# A nanobody against the zebrafish C16orf89 homolog

The starting nanobody covered a patch of helices and loops on the UPF0764 protein C16orf89 homolog of Danio rerio. This surface combined hydrophobic side chains, charged residues and exposed backbone available for hydrogen bonding. All structures and effects on binding described here were computed, not measured, with each outcome reflecting how a predictive model judged the interface.

Target sequence: DVIDNILMSLSKGITYFDMQGSNINLDGVVGYIILQAQLREATRTWPHSDFLSLSQRAAAISMLKRLSKSLSTAASTLQETDPKYFKEFEPILDSSFWSLPGEWSSTDPSLVYTSVRAMECYDEHMSDKCMTFLLGTWKDNGTPCIVTKTCRDTMTQFGCPHYSLSHQLLYFMIGTMKGCSKMLKGDLRLSRVNITVGHYKRIFCSNMMKSNQDIFKNSLTGQMQDIFIENILLCGLVGFSDFYKLDWLQSILTWQDQEAGCFGKEEDISHIFEEFLDAPHKRVKRREKTLTDGCSSHMTGVAVSALGGFLNFYLSEQDITKRPII

Starting nanobody: DVQLVESGGGLVQPGGSLRLSCAASGFTFSRYAVGWFRQAPGKEREFIGAISGSGDSTFYAISEKGRFTISRDNSKNTLYLQMNSLRPEDTAVYYCAASYGWPFYSPSSYDYWGQGTLVTVSS

Co-folded model of the target and the binder:
Amino acid sequence: DVIDNILMSLSKGITYFDMQGSNINLDGVVGYIILQAQLREATRTWPHSDFLSLSQRAAAISMLKRLSKSLSTAASTLQETDPKYFKEFEPILDSSFWSLPGEWSSTDPSLVYTSVRAMECYDEHMSDKCMTFLLGTWKDNGTPCIVTKTCRDTMTQFGCPHYSLSHQLLYFMIGTMKGCSKMLKGDLRLSRVNITVGHYKRIFCSNMMKSNQDIFKNSLTGQMQDIFIENILLCGLVGFSDFYKLDWLQSILTWQDQEAGCFGKEEDISHIFEEFLDAPHKRVKRREKTLTDGCSSHMTGVAVSALGGFLNFYLSEQDITKRPII
Amino acid sequence: DVQLVESGGGLVQPGGSLRLSCAASGFTFSRYAVGWFRQAPGKEREFIGAISGSGDSTFYAISEKGRFTISRDNSKNTLYLQMNSLRPEDTAVYYCAASYGWPFYSPSSYDYWGQGTLVTVSS
């Protein structure tokens, strides 16, 4: 049963968080925050069915209780260990910030770029700064929903690879979830072509889909697994259900460390360390943290939240009133 | 052997309407974004709008706000442009194009073009 397999994996991921949550950085904790939102929605809307479905829902409720308790401790630790980053991103550390899709859509291969830049278009410090302008955390009591010319140009450019691409999508997701849609629409009209926030999300996710298809066919190394899962997480949250593929789910499940419950566990990090030091794909220290057990904070976070997305999708497939019309 | 063939052009009075068609063959039509461009005498080709392969996303030049509607019928391999409230400034040769490149609103991004159909808006 697909639902049982997802719930078993999430339970292991939550147990890992119970034990290691104080060591997980902000990016990993955000993944668990999104999972909290997903479990709340799943338990609220669990379809009526037989006794097995009720026991699955009870397991999800129990997991939600455990997760909520551990998250309050983890948030306190983040405030102490990285107070500036915590202050900048505190609004997204609330599960109510994260909107879940009300309906499902599909990406469009005709929107895939003909060429992708060899290097990331911008670093994570730039994307973080642009997001703080949306969140209103760029200074104490800052005005939210500010779209600077630099951020508009950066976040709307086409042809970006990997993490700069996924962070372009995240920028528009955060803007939408913060309530900045009207400001984003107005500022984006400066081009001679009317490209809406919805258009950008579909363009970015169509390219994230192409990237995932290529990764799945060719190479599933550690760094590629991380971006593969991140693309599923983000585009699934937007509502692109074609990311919720059974064989992709099955792959993610095999990447979980069965004893620890984490993801990205590395026995020999020397080659991964050299790959992360390459300029186009280098992640900043605060965005990635390898814990003492070898687990990746970021990959664990994106994996549990992607699995929460799979949970909500497959539950909606059992509820025929929510099933997409195909 | 990609072909795009426009039809439906002609003479129309200001304020009138016209529907252009573009018949596509020689490629998997539904896999590609397709667009409409026009070229007035002495001017460069101007983007009008584009539609994604699925038809779910339509893009329009801001200057054509609300007057033109792009659609496609993938079962007939045909792209359409409905033009309303036509003005003399709309007089041009109208081209359909199939996109292989980015950005989709630049003429240089398109490898395949139709022969064009002339639209004349005159009293």
């Amino acid at each position: 049963d697909v639902i049982d397999n997802i719930l078993m994996s999430l339970s292991k991921g939550i147990t890992y968080f119970d034990m290691q949550g104080s060591n997980i950085n902000l990016d990993g904790v955000v993944g668990y925050i999104i999972l909290q939102a997903q479990l709340r929605e799943a338990t609220r809307t669990w379809p009526h069915s037989d006794f097995l479905s009720l026991s699955q829902r009870a397991a999800a409720i129990s997991m939600l209780k455990r997760l909520s308790k551990s998250l309050s401790t983890a948030a306190s630790t983040l405030q102490e260990t990285d107070p500036k980053y915590f202050k900048e991103f505190e609004p997204i550390l609330d599960s109510s910030f994260w909107s879940l899709p009300g309906e499902w859509s599909s990406t469009d291969p005709s929107l895939v770029y003909t060429s992708v830049r060899a290097m990331e278009c911008y670093d994570e410090h730039m994307s973080d700064k642009c997001m703080t302008f949306l969140l209103g955390t760029w200074k104490d009591n800052g005005t939210p929903c500010i779209v600077t010319k630099t951020c508009r140009d950066t976040m709307t450019q086409f042809g970006c690879p990997h993490y700069s691409l996924s962070h372009q999508l995240l920028y528009f997701m955060i803007g939408t979830m913060k309530g900045c849609s009207k400001m984003l629409k107005g500022d984006l009209r400066l081009s001679r072509v009317n490209i809406t926030v919805g258009h950008y999300k579909r363009i970015f996710c169509s390219n994230m889909m192409k990237s995932n298809q290529d990764i799945f066919k060719n190479s599933l190394t550690g760094q590629m697994q991380d971006i593969f899962i991140e693309n599923i997480l983000l585009c699934g949250l937007v509502g692109f259900s074609d990311f919720y593929k059974l064989d992709w789910l099955q792959s993610i499940l095999t990447w979980q460390d069965q004893e620890a419950g984490c993801f990205g566990k590395e026995e020999d990090i020397s080659h991964i360390f050299e790959e992360f030091l390459d300029a186009p794909h280098k992640r900043v220290k605060r965005r990635e943290k390898t814990l003492t057990d070898g687990c990746s904070s970021h990959m664990t976070g994106v994996a549990v939240s992607a699995l929460g997305g799979f949970l909500n999708f497959y539950l909606s497939e059992q509820d025929i009133t929510k099933r997409p019309i195909i | 052997d990609v072909q795009l063939v426009e039809s439906g052009g002609g003479l129309v009075q200001p304020g009138g309407s016209l529907r252009l068609s573009c018949a596509a063959s020689g490629f998997t039509f539904s896999r590609y974004a397709v667009g409409w461009f026009r070229q007035a005498p002495g001017k460069e080709r101007e983007f009008i709008g584009a539609i994604s392969g699925s038809g779910d996303s339509t893009f329009y030049a801001i200057s054509e706000k609300g007057r033109f509607t792009i659609s496609r019928d993938n079962s007939k391999n045909t792209l359409y442009l409905q033009m309303n409230s036509l003005r003399p400034e709309d007089t041009a040769v109208y081209y359909c194009a199939a996109s292989y490149g980015w950005p989709f609103y630049s003429p240089s991004s398109y490898d395949y073009w139709g022969q064009g159909t002339l639209v004349t808006v005159s009293s």

Residues are numbered sequentially along each chain, without an antibody scheme.

In the binder's CDR2, Ser52 and Ser54 hydrogen-bonded to target Asp108, and Phe59 lay against target Leu111, His199 and Ile203. From CDR3, Trp102 reached target Leu111, Tyr113, Phe158 and Ile203. Framework residues Phe47, Tyr60 and Ile62 met the target loop running from Arg192 to Asn194.

## CDR3 and its neighboring loops

Trial 1 changed binder serine 99 to aspartate, serine 106 to aspartate and proline 107 to glutamate. Predicted affinity fell sharply from that of the starting design. None of these CDR3 residues had kept a stable contact with the target, yet the mutant could not be placed on it reliably. The added charges may have disturbed the loop's shape, but their effects could not be separated.

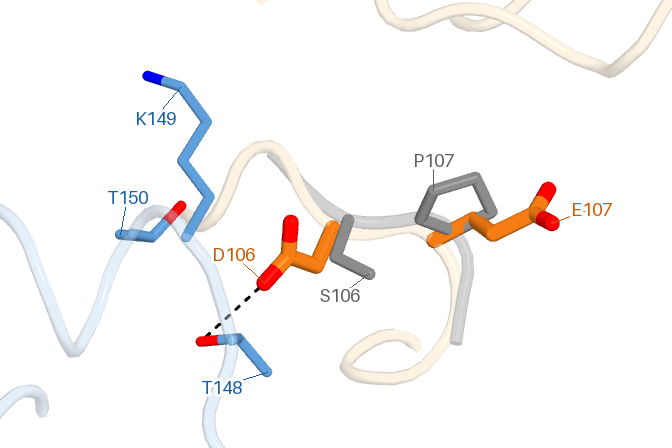
Serine 106 to aspartate and proline 107 to glutamate near target Thr148, Lys149 and Thr150, with the old binder overlaid on the new pose (old side chains gray, new ones orange, target blue). In every panel, a dashed line is a polar contact in that particular model; only those that persist from model to model count as bonds in the text.

Trial 2 combined binder alanine 33 to valine, serine 106 to glutamate and proline 107 to aspartate, and predicted affinity stayed about the same. In CDR1, Val33 rested against target Ser110, which alanine had only grazed, while binder Phe59 lost contact with target Ile203. Positions 106 and 107 still did not engage the target and appeared to tolerate acidic side chains. The mutations were not kept.

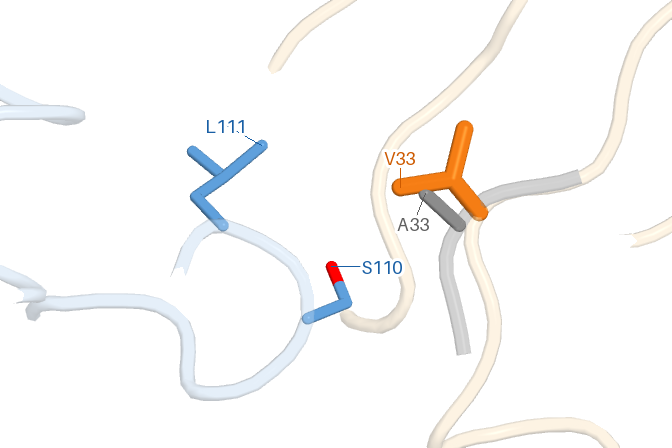
Alanine 33 to valine beside target Ser110 and Leu111.

Trial 3, binder threonine 58 to tyrosine with tryptophan 102 to phenylalanine, was predicted to be harmless but no improvement. Position 58 bonded to target His199 through its backbone, which tyrosine could do as well. Phe102 kept tryptophan's hydrophobic partners and added backbone hydrogen bonds with target Val112 and Thr114, suggesting that a smaller aromatic ring also fitted. Binder Asp56 gained a salt bridge to target Arg202, and binder Phe59 reached target Val193 and Ile195, while binder Tyr105 left Val193. The starting design remained the running best.

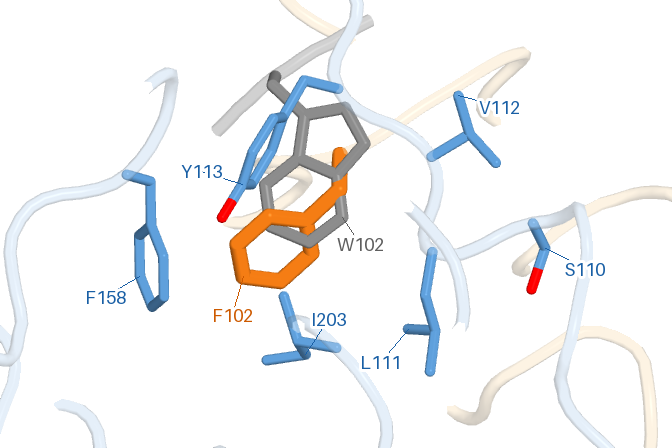
Tryptophan 102 to phenylalanine among target Leu111, Tyr113, Phe158 and Ile203, with the old binder overlaid on the new pose.

## The framework contact and CDR2

Trial 4 changed only binder isoleucine 62 to valine, and predicted affinity rose. This framework residue kept its backbone hydrogen bond with target Arg192 and its packing against Arg192 and Val193, while trading contact with target Asn194 for Leu188. Valine is branched like isoleucine but one carbon smaller, so it may have settled a little differently against the loop. This design became the running best.

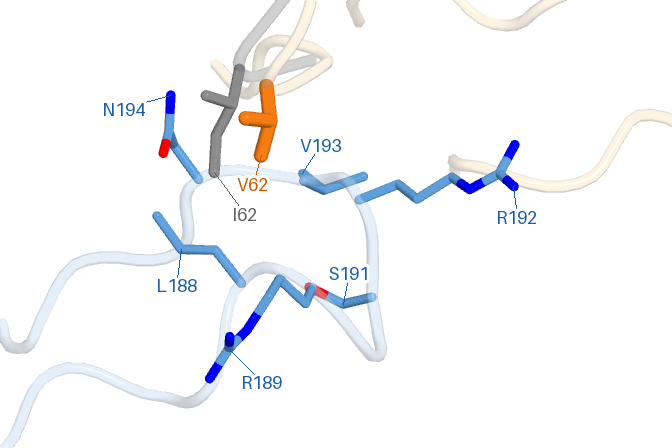
Isoleucine 62 to valine against target Leu188, Arg192, Val193 and Asn194.

Trial 5 mutated binder serine 54 to lysine, aspartate 56 to glutamate, proline 103 to phenylalanine and tyrosine 105 to isoleucine. The set was predicted to weaken binding greatly and was dropped. In CDR2, Ser54 had hydrogen-bonded to target Asp108 and Asp56 had brushed target Arg202. In CDR3, Pro103 had skimmed target Thr114 and Tyr105 had leaned on target Val193. The mutant had no dependable placement. Replacing a short hydrogen-bond donor or a loop-stiffening proline could have been costly, though no mutation was isolated.

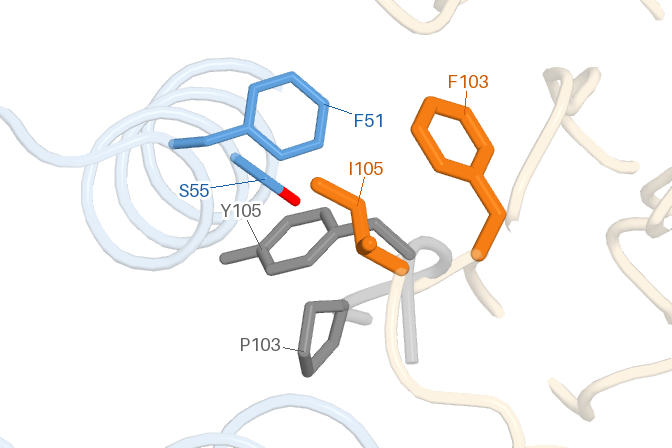
Tyrosine 105 to isoleucine and proline 103 to phenylalanine near target Phe51 and Ser55, with the old binder overlaid on the new pose.

Trial 6 paired binder aspartate 56 to glutamate with serine 57 to threonine, a combination computed to be strongly unfavorable. Glu56 formed a salt bridge with target Arg202, and Thr57 kept serine's hydrogen bond to that arginine while also pressing against it. Binder Val62 and Pro103 gained packing too. However, the backbones of binder Gly53 and Ser54 lost their bonds to target Asp108, and binder Trp102 lost the backbone bond it had by then formed with target Val112. The larger side chains may have engaged Arg202 at the expense of the loops' overall fit. Neither was kept.

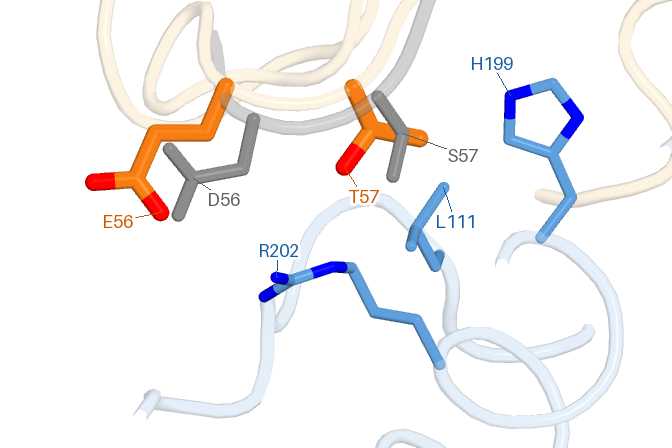
Serine 57 to threonine and aspartate 56 to glutamate beside target Leu111, His199 and Arg202.

## The framework contact and the periphery

Trial 7 changed binder phenylalanine 27 to arginine, valine 62 to isoleucine, serine 106 to aspartate and proline 107 to glutamate. Predicted affinity was higher, and all four entered the running best. Ile62 kept valine's contacts and added target Asn194, while binder Gly53 lost its backbone bond to target Asp108. Positions 27, 106 and 107 had no lasting target contact before or after, so the contacts explained little of the gain. Since Asp106 and Glu107 were accepted here, Asp99 became the likeliest source of trouble in trial 1.

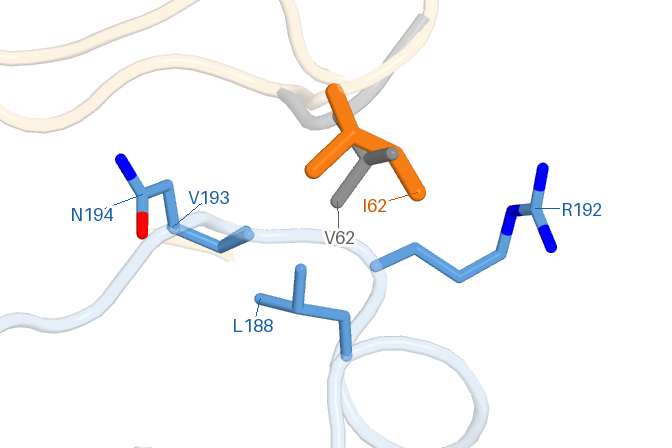
Valine 62 to isoleucine against target Leu188, Arg192, Val193 and Asn194.

Trial 8 introduced binder arginine 27 to phenylalanine, tyrosine 100 to threonine and serine 109 to glutamate. Predicted affinity was far lower, and the running best stood. Arg27 in CDR1 had not engaged the target, while Tyr100 and Ser109 in CDR3 had only grazed target Val112 and Thr114, respectively. No reliable arrangement emerged for the mutant, and such slight former contacts did not explain why.

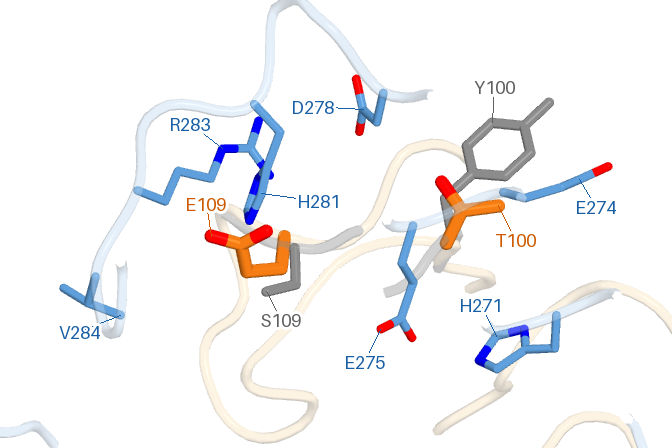
Tyrosine 100 to threonine and serine 109 to glutamate near target Glu274, Glu275, Asp278 and Arg283, with the old binder overlaid on the new pose.

In trial 9, binder threonine 58 to arginine and isoleucine 62 to valine left predicted affinity essentially unchanged, and neither was retained. Arg58 preserved the backbone bond to target His199, as tyrosine had, again suggesting that the side chain mattered little there. Val62 held the target loop from Arg192 to Asn194 but no longer packed against Leu188.

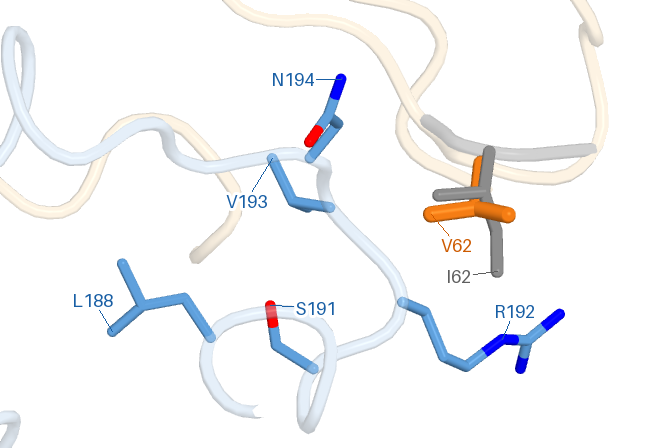
Isoleucine 62 to valine beside target Leu188 and Ser191 through Asn194.

Trial 10 combined binder arginine 31 to serine, isoleucine 62 to valine, serine 99 to alanine and tyrosine 100 to threonine. The set was computed to be neutral and was not kept. Position 31 still grazed target Ser110, position 99 stayed out of contact, and Thr100 lost tyrosine's light touch on target Val112. Val62 kept target Arg192 and Val193 but gave up Leu188 and Asn194. Binder Ser57 lost its bond to target Arg202, and binder Lys65 approached the similarly charged target Arg189. The tolerance of Thr100 pointed toward Glu109 or the return of Phe27 as the problem in trial 8.

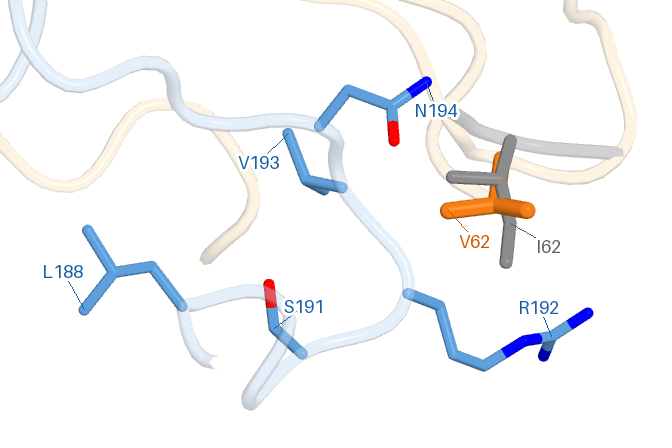
Isoleucine 62 to valine with target Leu188, Arg192, Val193 and Asn194.

Trial 11 changed binder isoleucine 62 to valine, serine 63 to glutamate, alanine 98 to arginine and tyrosine 100 to threonine. Predicted affinity hardly moved. Unlike serine, framework Glu63 reached target Arg192 and formed a salt bridge, while Val62 again packed only against Arg192 and Val193. Position 98 had no persistent contact in either form, and position 100 brushed target Thr114 instead of Val112. Surface salt bridges often barely repay the cost of displacing water, which may have applied here. The trial 7 design remained the running best.

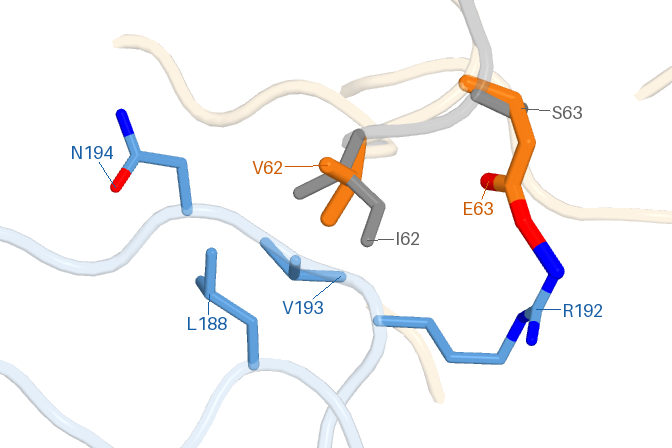
Isoleucine 62 to valine and serine 63 to glutamate beside target Leu188, Arg192, Val193 and Asn194.

## In and around CDR3

Trial 12 mutated binder arginine 31 to serine, alanine 98 to lysine and glutamate 107 to tyrosine. Together they were predicted to strengthen binding slightly and were carried forward. Ser31 in CDR1 grazed target Ser110 as arginine had, positions 98 and 107 still had no stable partner on the target, and binder Ser57 lost its bond to target Arg202. These contacts did not account for the small gain.

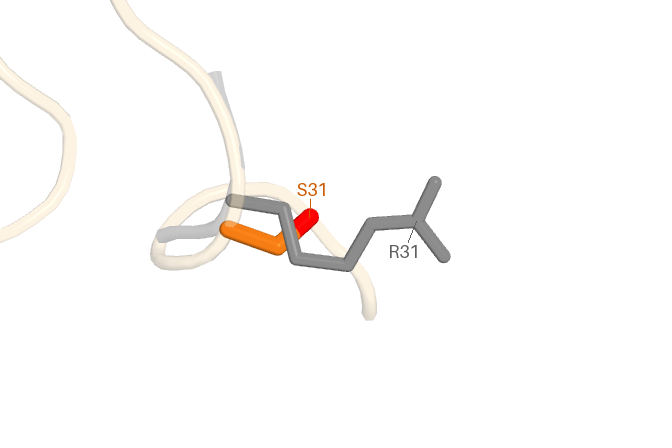
Arginine 31 to serine, with no target residue near enough to be drawn.

Trial 13 changed binder glycine 101 to valine alone, and predicted affinity fell steeply. Glycine had lightly touched target Ser110, Val112 and Thr114. Valine packed against Thr114, and binder Tyr100 lost its own packing there. Binder Gly53, Ser57 and Trp102 gained hydrogen bonds to target Asp108, Arg202 and Thr114, respectively, so the contacts alone did not explain the fall. Glycine fits tight spaces and allows backbone angles that valine resists, either of which may have mattered beside Trp102. The running best kept Gly101.

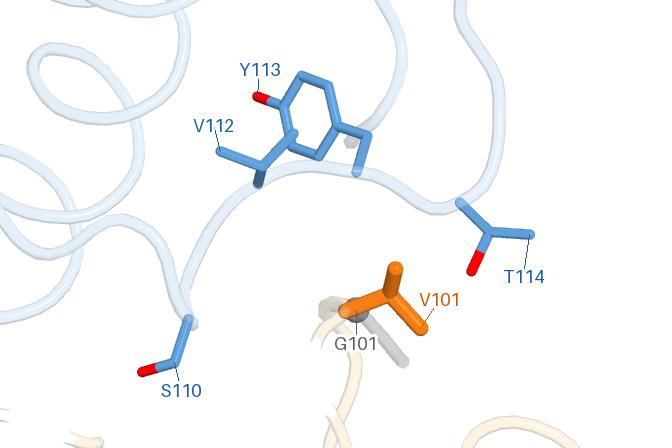
Glycine 101 to valine beside target Ser110, Val112, Tyr113 and Thr114.

Trial 14, binder serine 57 to glutamine with proline 103 to leucine, was predicted to be very harmful and was discarded. Ser57 had made glancing contact with target Leu111, His199 and Arg202, and Pro103 with target Thr114. The mutant's position on the target was uncertain. Crowding in CDR2 or lost rigidity in CDR3 would each be consistent with the earlier trials at these positions, but neither was tested alone.

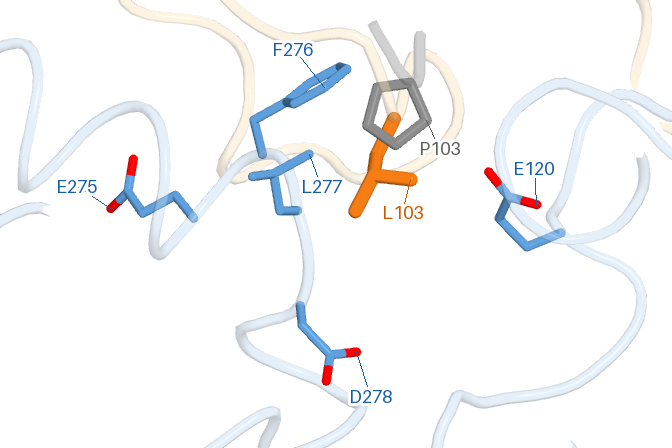
Proline 103 to leucine near target Glu120 and Glu275 through Asp278, with the old binder overlaid on the new pose.

## The interface as a whole

The best design overall came from trial 12, with predicted affinity far higher than at the start and a confidently modelled interface. Its net mutations were phenylalanine 27 to arginine, arginine 31 to serine, alanine 98 to lysine, serine 106 to aspartate and proline 107 to tyrosine. None made a firm target contact, so their combined effect was probably indirect, perhaps through loop shape.

Final nanobody: DVQLVESGGGLVQPGGSLRLSCAASGRTFSSYAVGWFRQAPGKEREFIGAISGSGDSTFYAISEKGRFTISRDNSKNTLYLQMNSLRPEDTAVYYCAKSYGWPFYDYSSYDYWGQGTLVTVSS

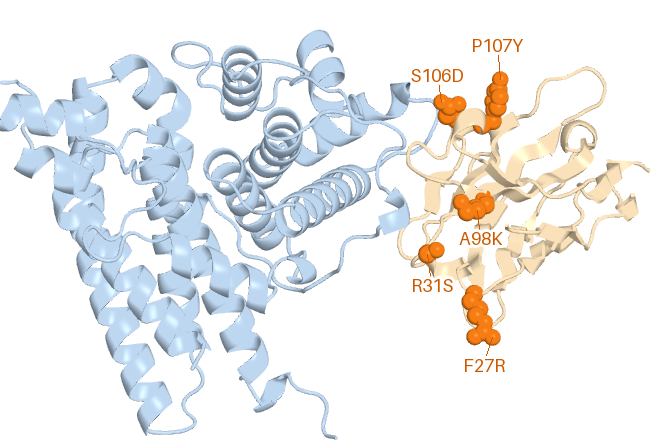
The final complex, with the target pale blue, the binder pale orange and side chains that differ from the start as orange spheres.

The predictions favored aromatic binder residues over the target's hydrophobic patch: Phe59 against Leu111, His199 and Ile203, and Trp102 against Leu111, Tyr113, Phe158, Ile195 and Ile203, with phenylalanine also tolerated at 102. Around these, binder Phe104 covered target Ser110 and Leu111, and binder Phe47 and Tyr105 met target Val193. The favored designs kept small hydrogen-bond donors, binder Ser52 and Ser54, at target Asp108. They also paired the backbones of binder Tyr60, Ile62 and Trp102 with the target's loops. Binder position 62 suited a branched hydrophobic side chain, with valine ahead when tested alone but showing no consistent advantage in combinations.

Binder positions 58, 106 and 107 accepted varied side chains. The predictions argued against bulk at Gly101 and, less certainly because the mutations came in groups, against replacing Pro103, enlarging positions 54, 56 and 57, or placing acidic residues at 99 or 109. Designs with new salt bridges to the target's arginines showed no predicted gain, so preserving the fit of CDR2 and CDR3 appeared to matter more than pairing charges.